# Reading a Binder Interface, One Edit at a Time

The target is the RsbT co-antagonist protein RsbRD N-terminal domain-containing protein, from Bacteria. The surface the binder covers is built mostly from helices, with a few loop residues at the edges. Greasy side chains and prolines form its middle, and charged side chains, many of them positive, surround them. The binder is a 94-residue minibinder that lays two strands and a helix over this surface, with a second helix near the rim.

Target sequence: MNIENILSQRRATILNKWIDLILETYPVEAAEFFKRKKDRFANPVGYTIFHEIEALYEELLRGATESDKVSQLLDRIVKIRAVQDFSPSQAIGFVFLLKKVIRKELEDEILEEKIAEDLLEFESRLDELALLSFDIYMKCREKIYEIKTNEVKKQLFRLLERSGMVYKIPDPDQEPDIKETGVDNIT

Starting design: GSVRLLALQVDVKTPDGDFIIVPFAYVGDDDDDDDDEDALILLAIRLKRALSSPDPDEGLDALERRVDDDSPLRDVARRAIDQARESLREKRAR

Computed backbone of the complex, before any changes:
């Protein structure tokens, strides 16, 4: 039995449940905003939830395992969540939510053992998707930390400039606190 | 080259408990998107910091004074700051 045909026949139900679970990972105010605004410029996270997730589902049904389109869809979804400061498990967890939805929707087919090998193969592709999502998340978090570190360095440099200190590359032989001038005999 | 949408969003609760959502997007060239993406991420970090500060209005004013006029994202940054100001006004009027 071809699992992709069943997943296509039940597309609307599976996507609606998957999207609902993804929205539940957000505060209620954010989830309501995402539902009301459909323009990708005005509502990029809502657009991602409704359109990029839907497009990702279609590519998975086509069996695209290493498509540039799949990678680009993941990059947009995961990067938004990484910038929103989700933890790694929260940021990539939407992939595992799909596994839950599929197993619940295909419960009868699983119990009748009609789709066991097809389901294992499909879930193996979802596991690979989650690993790729983790790589994307980590790249984005590394960039965020680099940017934050550079901001701290700029703040420290501005502080030194305001104090009148001149930044110098340290010479190992130069003693930082020694002041020449005459001997101080004042006690 | 192709054209790529670079889009992020700041979702932040201010100290006064207002939940502010500031989306922003920039259409860039795929060949230059790493530098533009870094600048967009930096905007998100700074905007979140400003809105989380004890005085979000002053935080936004300070952020606007630091917008780089030579940045390709200067207009996106100013629009995002203005959207944040509008959202604060709307929340306070309720």
């Amino acid at each position: 039995m071809n699992i992709e045909n069943i997943l296509s026949q039940r597309r609307a139900t599976i996507l609606n449940k998957w999207i609902d679970l993804i929205l539940e990972t957000y505060p209620v105010e954010a989830a309501e905003f995402f539902k009301r605004k459909k323009d990708r410029f005005a509502n990029p996270v809502g657009y991602t939830i409704f359109h990029e997730i839907e497009a990702l589902y279609e590519e998975l049904l086509r069996g695209a395992t290493e498509s540039d389109k799949v990678s680009q869809l993941l990059d947009r979804i995961v990067k938004i969540r990484a910038v929103q400061d989700f933890s790694p498990s929260q940021a990539i967890g939407f992939v595992f939510l799909l596994k839950k939805v599929i197993r619940k929707e295909l419960e009868d087919e699983i119990l009748e053992e009609k789709i066991a090998e097809d389901l294992l193969e499909f879930e193996s592709r979802l596991d690979e998707l989650a690993l790729l999502s983790f790589d994307i998340y980590m790249k984005c978090r590394e960039k965020i930390y680099e940017i934050k570190t550079n901001e701290v360095k700029k703040q420290l440099f501005r502080l030194l400039e305001r104090s009148g200190m001149v930044y110098k590359i340290p010479d190992p032989d130069q003693e930082p606190d020694i002041k020449e001038t005459g001997v101080d005999n004042i006690t | 080259g192709s054209v790529r949408l670079l889009a992020l969003q700041v979702d932040v609760k201010t100290p006064d408990g207002d939940f502010i959502i500031v989306p922003f997007a920039y259409v860039g060239d795929d060949d230059d998107d790493d530098d533009d993406e870094d600048a967009l991420i930096l905007l998100a970090i700074r905007l979140k910091r400003a809105l989380s500060s004890p005085d979000p209005d002053e935080g936004l004013d300070a952020l606007e004074r630091r917008v780089d006029d030579d940045s390709p994202l200067r207009d996106v940054a100013r629009r995002a700051i203005d959207q944040a100001r509008e959202s604060l006004r709307e929340k306070r009027a309720r």

Every structure and every binding outcome here is computed by a structure prediction model, not measured in a laboratory. The starting design is the first running best. Each variant is compared with the running best, and replaces it only if it ranks better.

## 1. Leucine 5 to alanine

Leucine 5 sits on the binder's first strand and only grazes the target's Phe41. What happens when most of this side chain is removed?

Prediction: the variant ranks level with the running best, which stays as it is. Alanine 5 has no lasting contact with the target. Probably little is lost because the leucine contributes so little there to begin with.

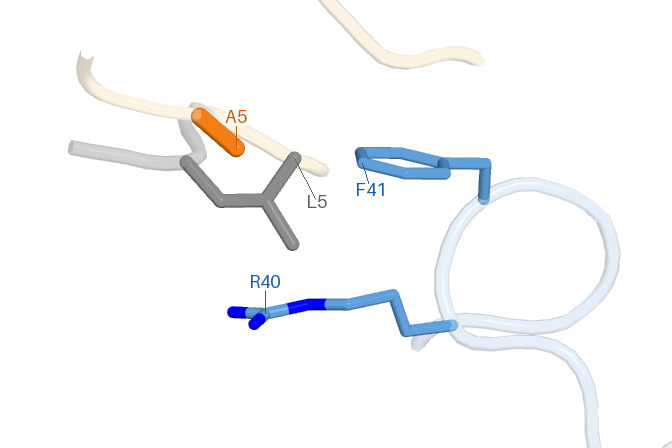
Close-up of leucine 5 (gray) to alanine (orange), with the target's Arg40 and Phe41 in blue. In every panel, a dashed line is a polar contact in that particular model; some don't hold up in repeat predictions, and the text doesn't count them.

## 2. Phenylalanine 19 to histidine

Phenylalanine 19, on the second strand, lies against the target's Pro27, Glu29 and Ala30. Can histidine, a smaller and more polar ring, take over?

Prediction: binding is predicted to diminish, so the edit is dropped. Histidine 19 makes only slight contact with Pro27 and Glu29, and the binder's Asp11 loses its hydrogen bond to the target's Gln84. A likely reason is that the polar ring covers this patch less well than a greasy one.

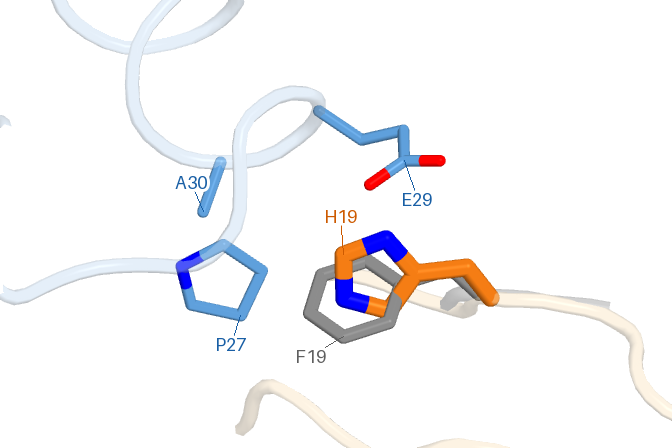
Close-up of phenylalanine 19 to histidine, with the target's Pro27, Glu29 and Ala30.

## 3. Isoleucine 45 to tyrosine

On the binder's first helix, isoleucine 45 rests against the target's Ile147 and Lys148. Does a larger, aromatic side chain improve the fit?

Prediction: the variant ranks worse, and the running best is unchanged. Tyrosine 45 still meets Ile147 and Lys148, but the neighboring Leu42 of the binder loses its contact with the target's Glu151. Perhaps the bulkier ring crowds its surroundings.

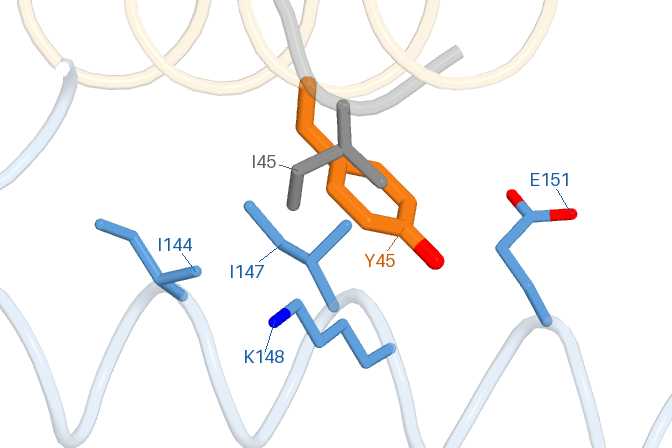
Close-up of isoleucine 45 to tyrosine, with the target's Ile144, Ile147, Lys148 and Glu151.

## 4. Leucine 42 to proline

Leucine 42 is also on the first helix, where it touches the target's Ile147 and Glu151. What does proline do in its place?

Prediction: this variant is far less likely to bind, by the model, and it is set aside. The binder can no longer be placed reliably on the target, so there are no new contacts to read. Proline fits poorly within a helix, which probably disturbs the segment that carries several contacts.

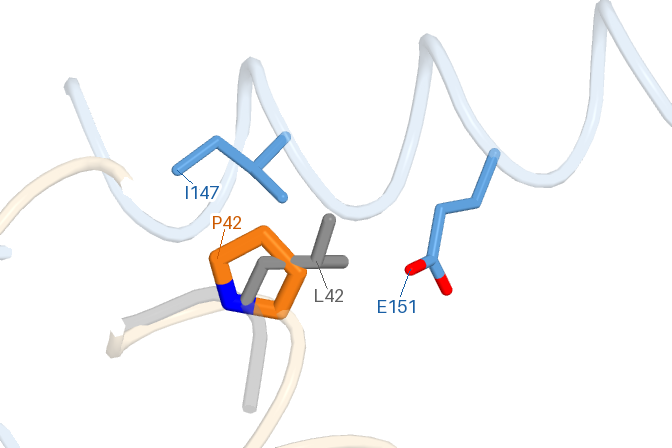
Close-up of leucine 42 to proline, with the target's Ile147 and Glu151.

## 5. Leucine 5 to phenylalanine

Back at leucine 5, with its faint touch on the target's Phe41, the edit now goes toward a bigger side chain. Does the extra reach pay off?

Prediction: predicted affinity holds steady, and the running best stays. Phenylalanine 5 does reach the target's Arg40 and Pro44. Since alanine also changes nothing here, this position seems to sit at the margin, where added contact counts for little.

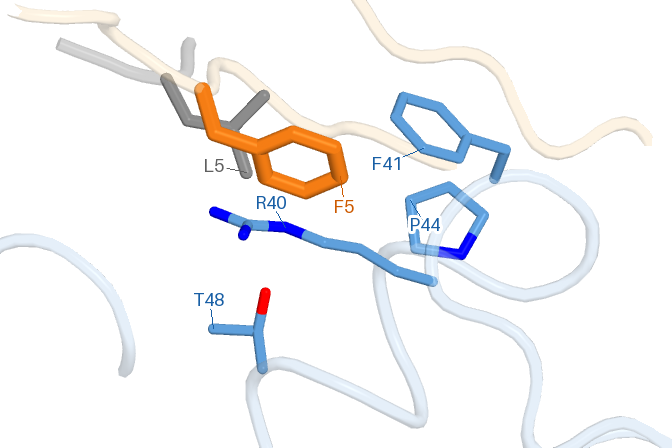
Close-up of leucine 5 to phenylalanine, with the target's Arg40, Phe41, Pro44 and Thr48.

## 6. Isoleucine 45 to leucine

Isoleucine 45 touches the target's Ile147 and Lys148. Leucine is just as greasy and has the same number of atoms, arranged differently. Is it an even swap?

Prediction: predicted affinity decreases, and the edit is not kept. Leucine 45 touches the same two target residues, so the contacts do not explain the drop. The model may be sensitive to side-chain shape here, but that is only a guess.

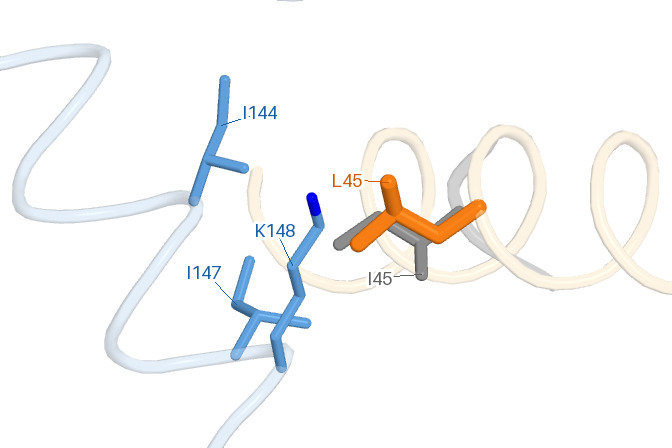
Close-up of isoleucine 45 to leucine, with the target's Ile144, Ile147 and Lys148.

## 7. Isoleucine 21 to valine

Isoleucine 21, on the second strand, lies against the target's Ala30 and Phe33. Does trimming it to valine matter?

Prediction: there is no real change, and the running best carries on. Valine 21 keeps both contacts. It is slightly smaller but equally greasy, which is probably enough for this spot.

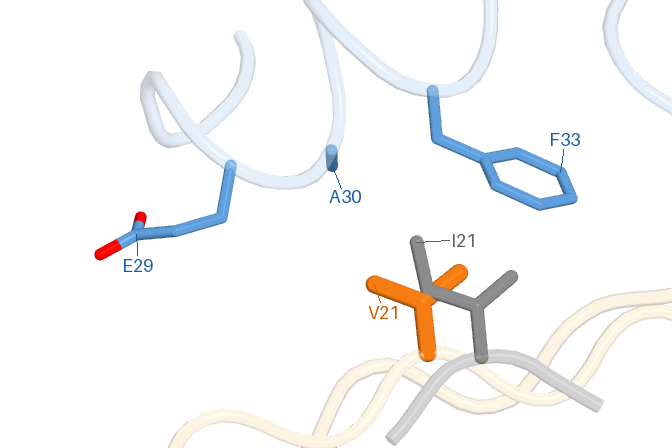
Close-up of isoleucine 21 to valine, with the target's Glu29, Ala30 and Phe33.

## 8. Glutamine 9 to glutamate

Glutamine 9, on the first strand, touches the target's Phe34 and Val45. Glutamate is nearly the same size but adds a negative charge. Does the charge help or hurt?

Prediction: neither, as the variant ranks about equal and the running best stands. Glutamate 9 meets the same two residues. Its similar size likely preserves the contact, and the new charge finds no partner on the target.

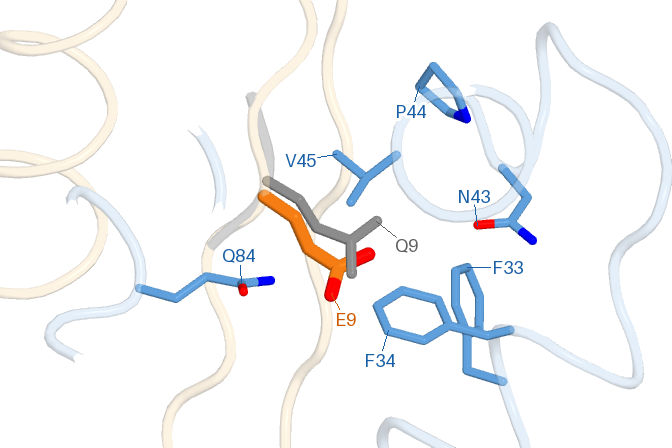
Close-up of glutamine 9 to glutamate, with the target's Phe33, Phe34, Asn43, Pro44, Val45 and Gln84.

## 9. Phenylalanine 19 to tryptophan

Phenylalanine 19 covers the target's Pro27, Glu29 and Ala30, and histidine has already ranked worse there. What about a larger aromatic side chain?

Prediction: tryptophan is expected to bind about as well as phenylalanine, so the running best remains. It keeps Pro27 and Glu29 but gives up Ala30, while the binder's Asp38 gains contact with the target's Ile147. A broad, mostly greasy ring appears to suit this patch.

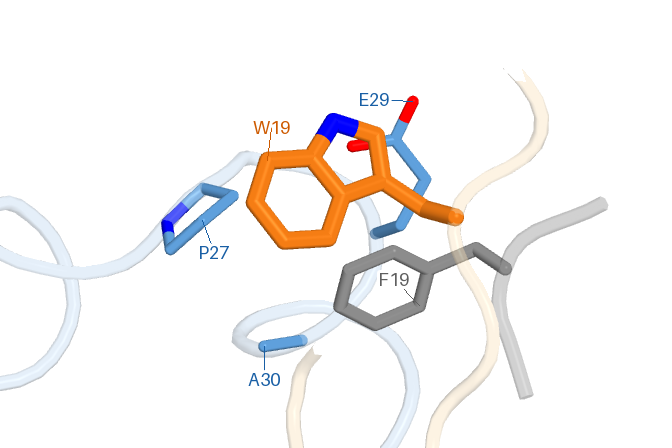
Close-up of phenylalanine 19 to tryptophan, with the target's Pro27, Glu29 and Ala30.

## 10. Lysine 48 to tyrosine

Lysine 48, on the first helix, forms a salt bridge with the target's Asp85. Can an uncharged aromatic ring make up for it?

Prediction: the variant is less likely to bind, by the model, and is not carried forward. Tyrosine 48 finds no stable contact on the target. The loss of the positive charge that pairs with Asp85 is the likeliest reason.

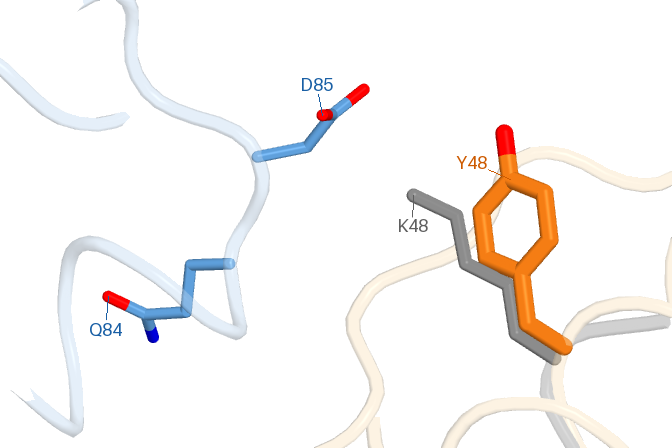
Close-up of lysine 48 to tyrosine, with the target's Gln84 and Asp85.

## 11. Alanine 7 to leucine

Alanine 7, on the first strand, sits against the target's Pro44. Does a larger greasy side chain grip the proline better?

Prediction: it ranks worse, and alanine stays. Leucine 7 still touches Pro44, but the binder's Leu8 loses its contact with the target's Ile80. There may be too little room for the added bulk.

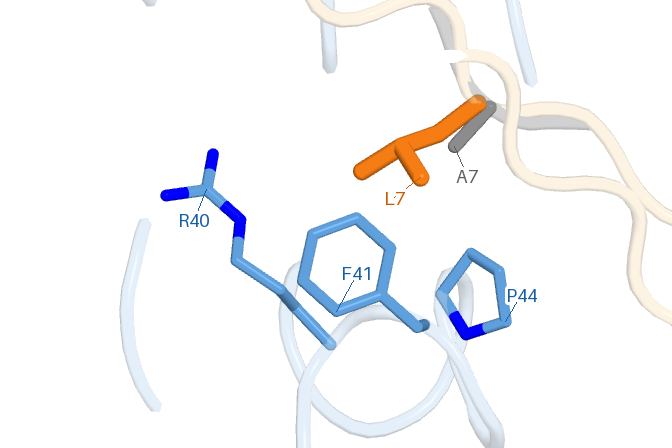
Close-up of alanine 7 to leucine, with the target's Arg40, Phe41 and Pro44.

## 12. Phenylalanine 19 to lysine

The patch under phenylalanine 19 includes an acidic residue, Glu29, beside Pro27 and Ala30. Is a positive charge a good trade for the ring?

Prediction: binding is predicted to weaken, and the running best is kept. Lysine 19 does form a salt bridge with Glu29, but its contacts with Pro27 and Ala30 are gone, the binder shifts on the target, and Asp11 loses its hydrogen bond to Gln84. One new charge pair probably does not repay the lost greasy contact.

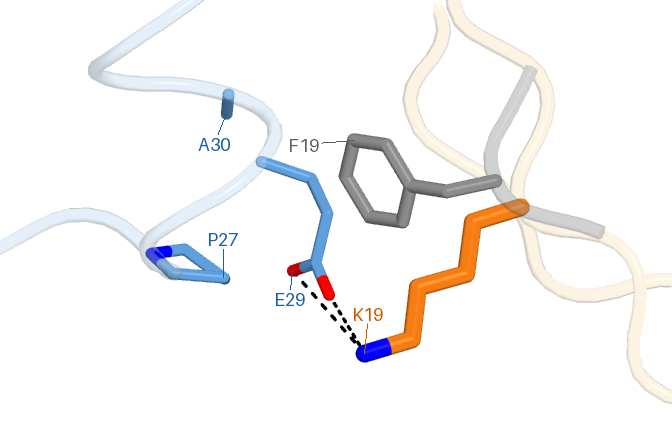
Close-up of phenylalanine 19 to lysine, with the target's Pro27, Glu29 and Ala30.

## 13. Lysine 48 to asparagine

Lysine 48 pairs with the target's Asp85, and tyrosine fails to replace it in the model. Does a small polar side chain do better?

Prediction: this variant also ranks worse, so lysine remains. Asparagine 48 makes no lasting contact with the target. It is shorter and carries no charge, which fits the idea that the salt bridge matters here.

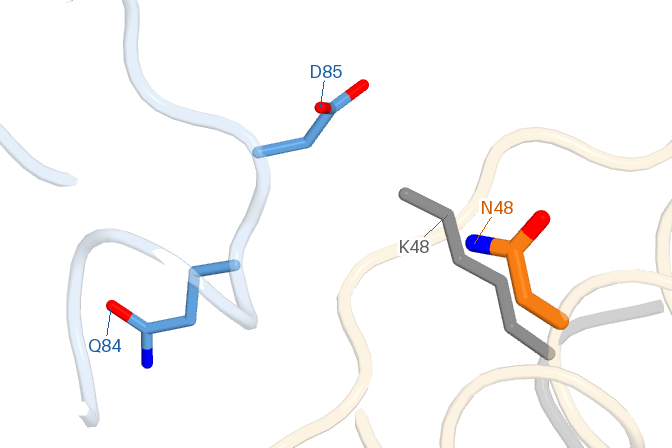
Close-up of lysine 48 to asparagine, with the target's Gln84 and Asp85.

## 14. Aspartate 11 to asparagine

Aspartate 11, at the end of the first strand, hydrogen-bonds to the target's Gln84. Asparagine is almost the same size but neutral. What does losing the charge do?

Prediction: predicted affinity increases, and this variant becomes the running best. Oddly, the hydrogen bond disappears, leaving asparagine 11 in light contact with Tyr26, Ala30 and Gln84. The binder shifts, and its Ala7 now also reaches Val45. A neutral side chain may suit this spot better, though the contacts only partly explain the gain.

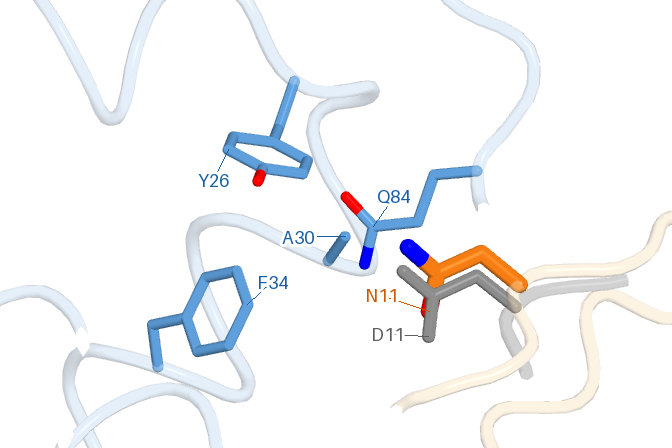
Close-up of aspartate 11 to asparagine, with the target's Tyr26, Ala30, Phe34 and Gln84.

## 15. Leucine 8 to tyrosine

The running best now carries asparagine 11. On the same strand, leucine 8 lies against the target's Ile80 and Val83. Can a larger aromatic side chain work here?

Prediction: the edit is predicted to boost binding, and it joins asparagine 11 in the new running best. Tyrosine 8 keeps both contacts, and the backbone of the neighboring Gln9 gains a hydrogen bond to Gln84. The ring probably offers more surface to the greasy pair beneath it.

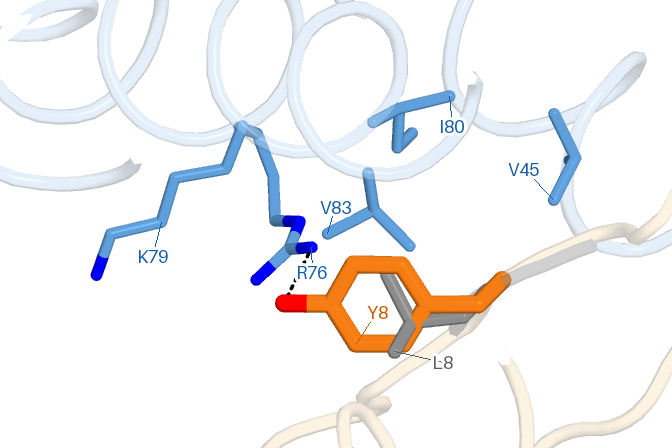
Close-up of leucine 8 to tyrosine, with the target's Val45, Arg76, Lys79, Ile80 and Val83.

## 16. Phenylalanine 24 to tyrosine

Phenylalanine 24, on the second strand, comes only marginally near the target's Pro44. Does adding a hydroxyl group to the ring change anything?

Prediction: the two rank alike, so the running best is unchanged. Tyrosine 24 has the same slight contact with Pro44. With so little touching the target, the added polarity probably has little to act on.

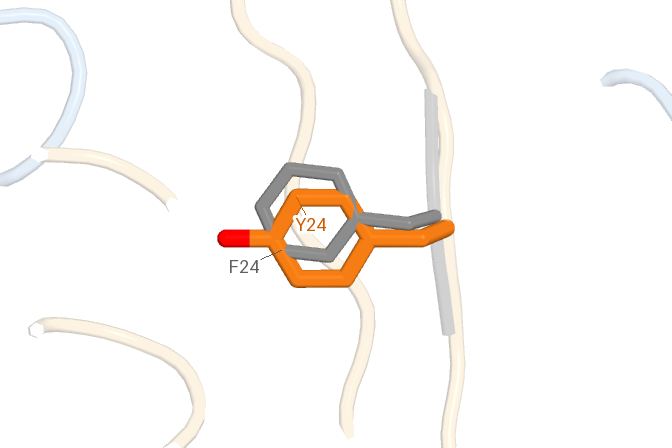
Close-up of phenylalanine 24 to tyrosine, where no target residue is close enough to be drawn.

## The overall best design

The overall best is the starting design with two edits, aspartate 11 to asparagine and leucine 8 to tyrosine. It ranks better than the start, and the model is confident in its interface.

Final design: GSVRLLAYQVNVKTPDGDFIIVPFAYVGDDDDDDDDEDALILLAIRLKRALSSPDPDEGLDALERRVDDDSPLRDVARRAIDQARESLREKRAR

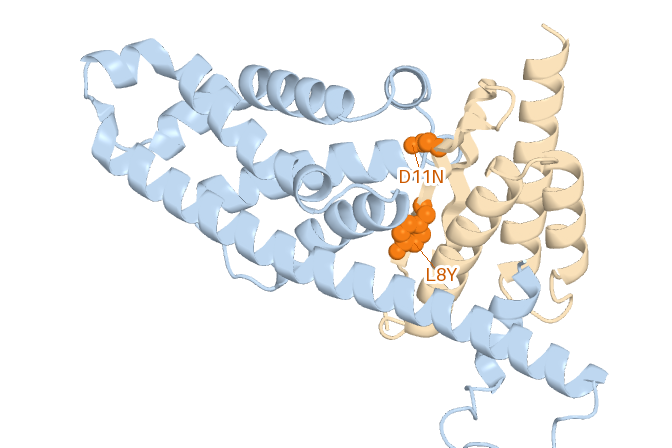
The whole final complex, with the target in pale blue, the binder in pale orange, and the side chains that differ from the start as orange spheres.

## What this target wants from a binder

The predictions favor a greasy center with matched charges around it. At position 19, facing Pro27 and Glu29, a large and mostly greasy aromatic ring is favored: phenylalanine and tryptophan rank alike, while histidine and lysine rank worse. Position 8 favors tyrosine over leucine against Ile80 and Val83, although this is tested only with asparagine 11 present. Position 7, against Pro44, favors small alanine over leucine.

On the first helix, isoleucine is favored at position 45, against Ile147 and Lys148, over both tyrosine and leucine. Proline at position 42 is to be avoided. Lysine 48 is worth keeping for its salt bridge with Asp85. Glu37, Asp38 and Arg46 also pair with opposite charges on the target, but no edit tests them.

Position 11 favors neutral asparagine over aspartate, for reasons that remain partly unclear. Positions 5, 9, 21 and 24 tolerate the edits tried, so they offer some freedom but no predicted gain so far. Whether any of these designs really binds is still unknown.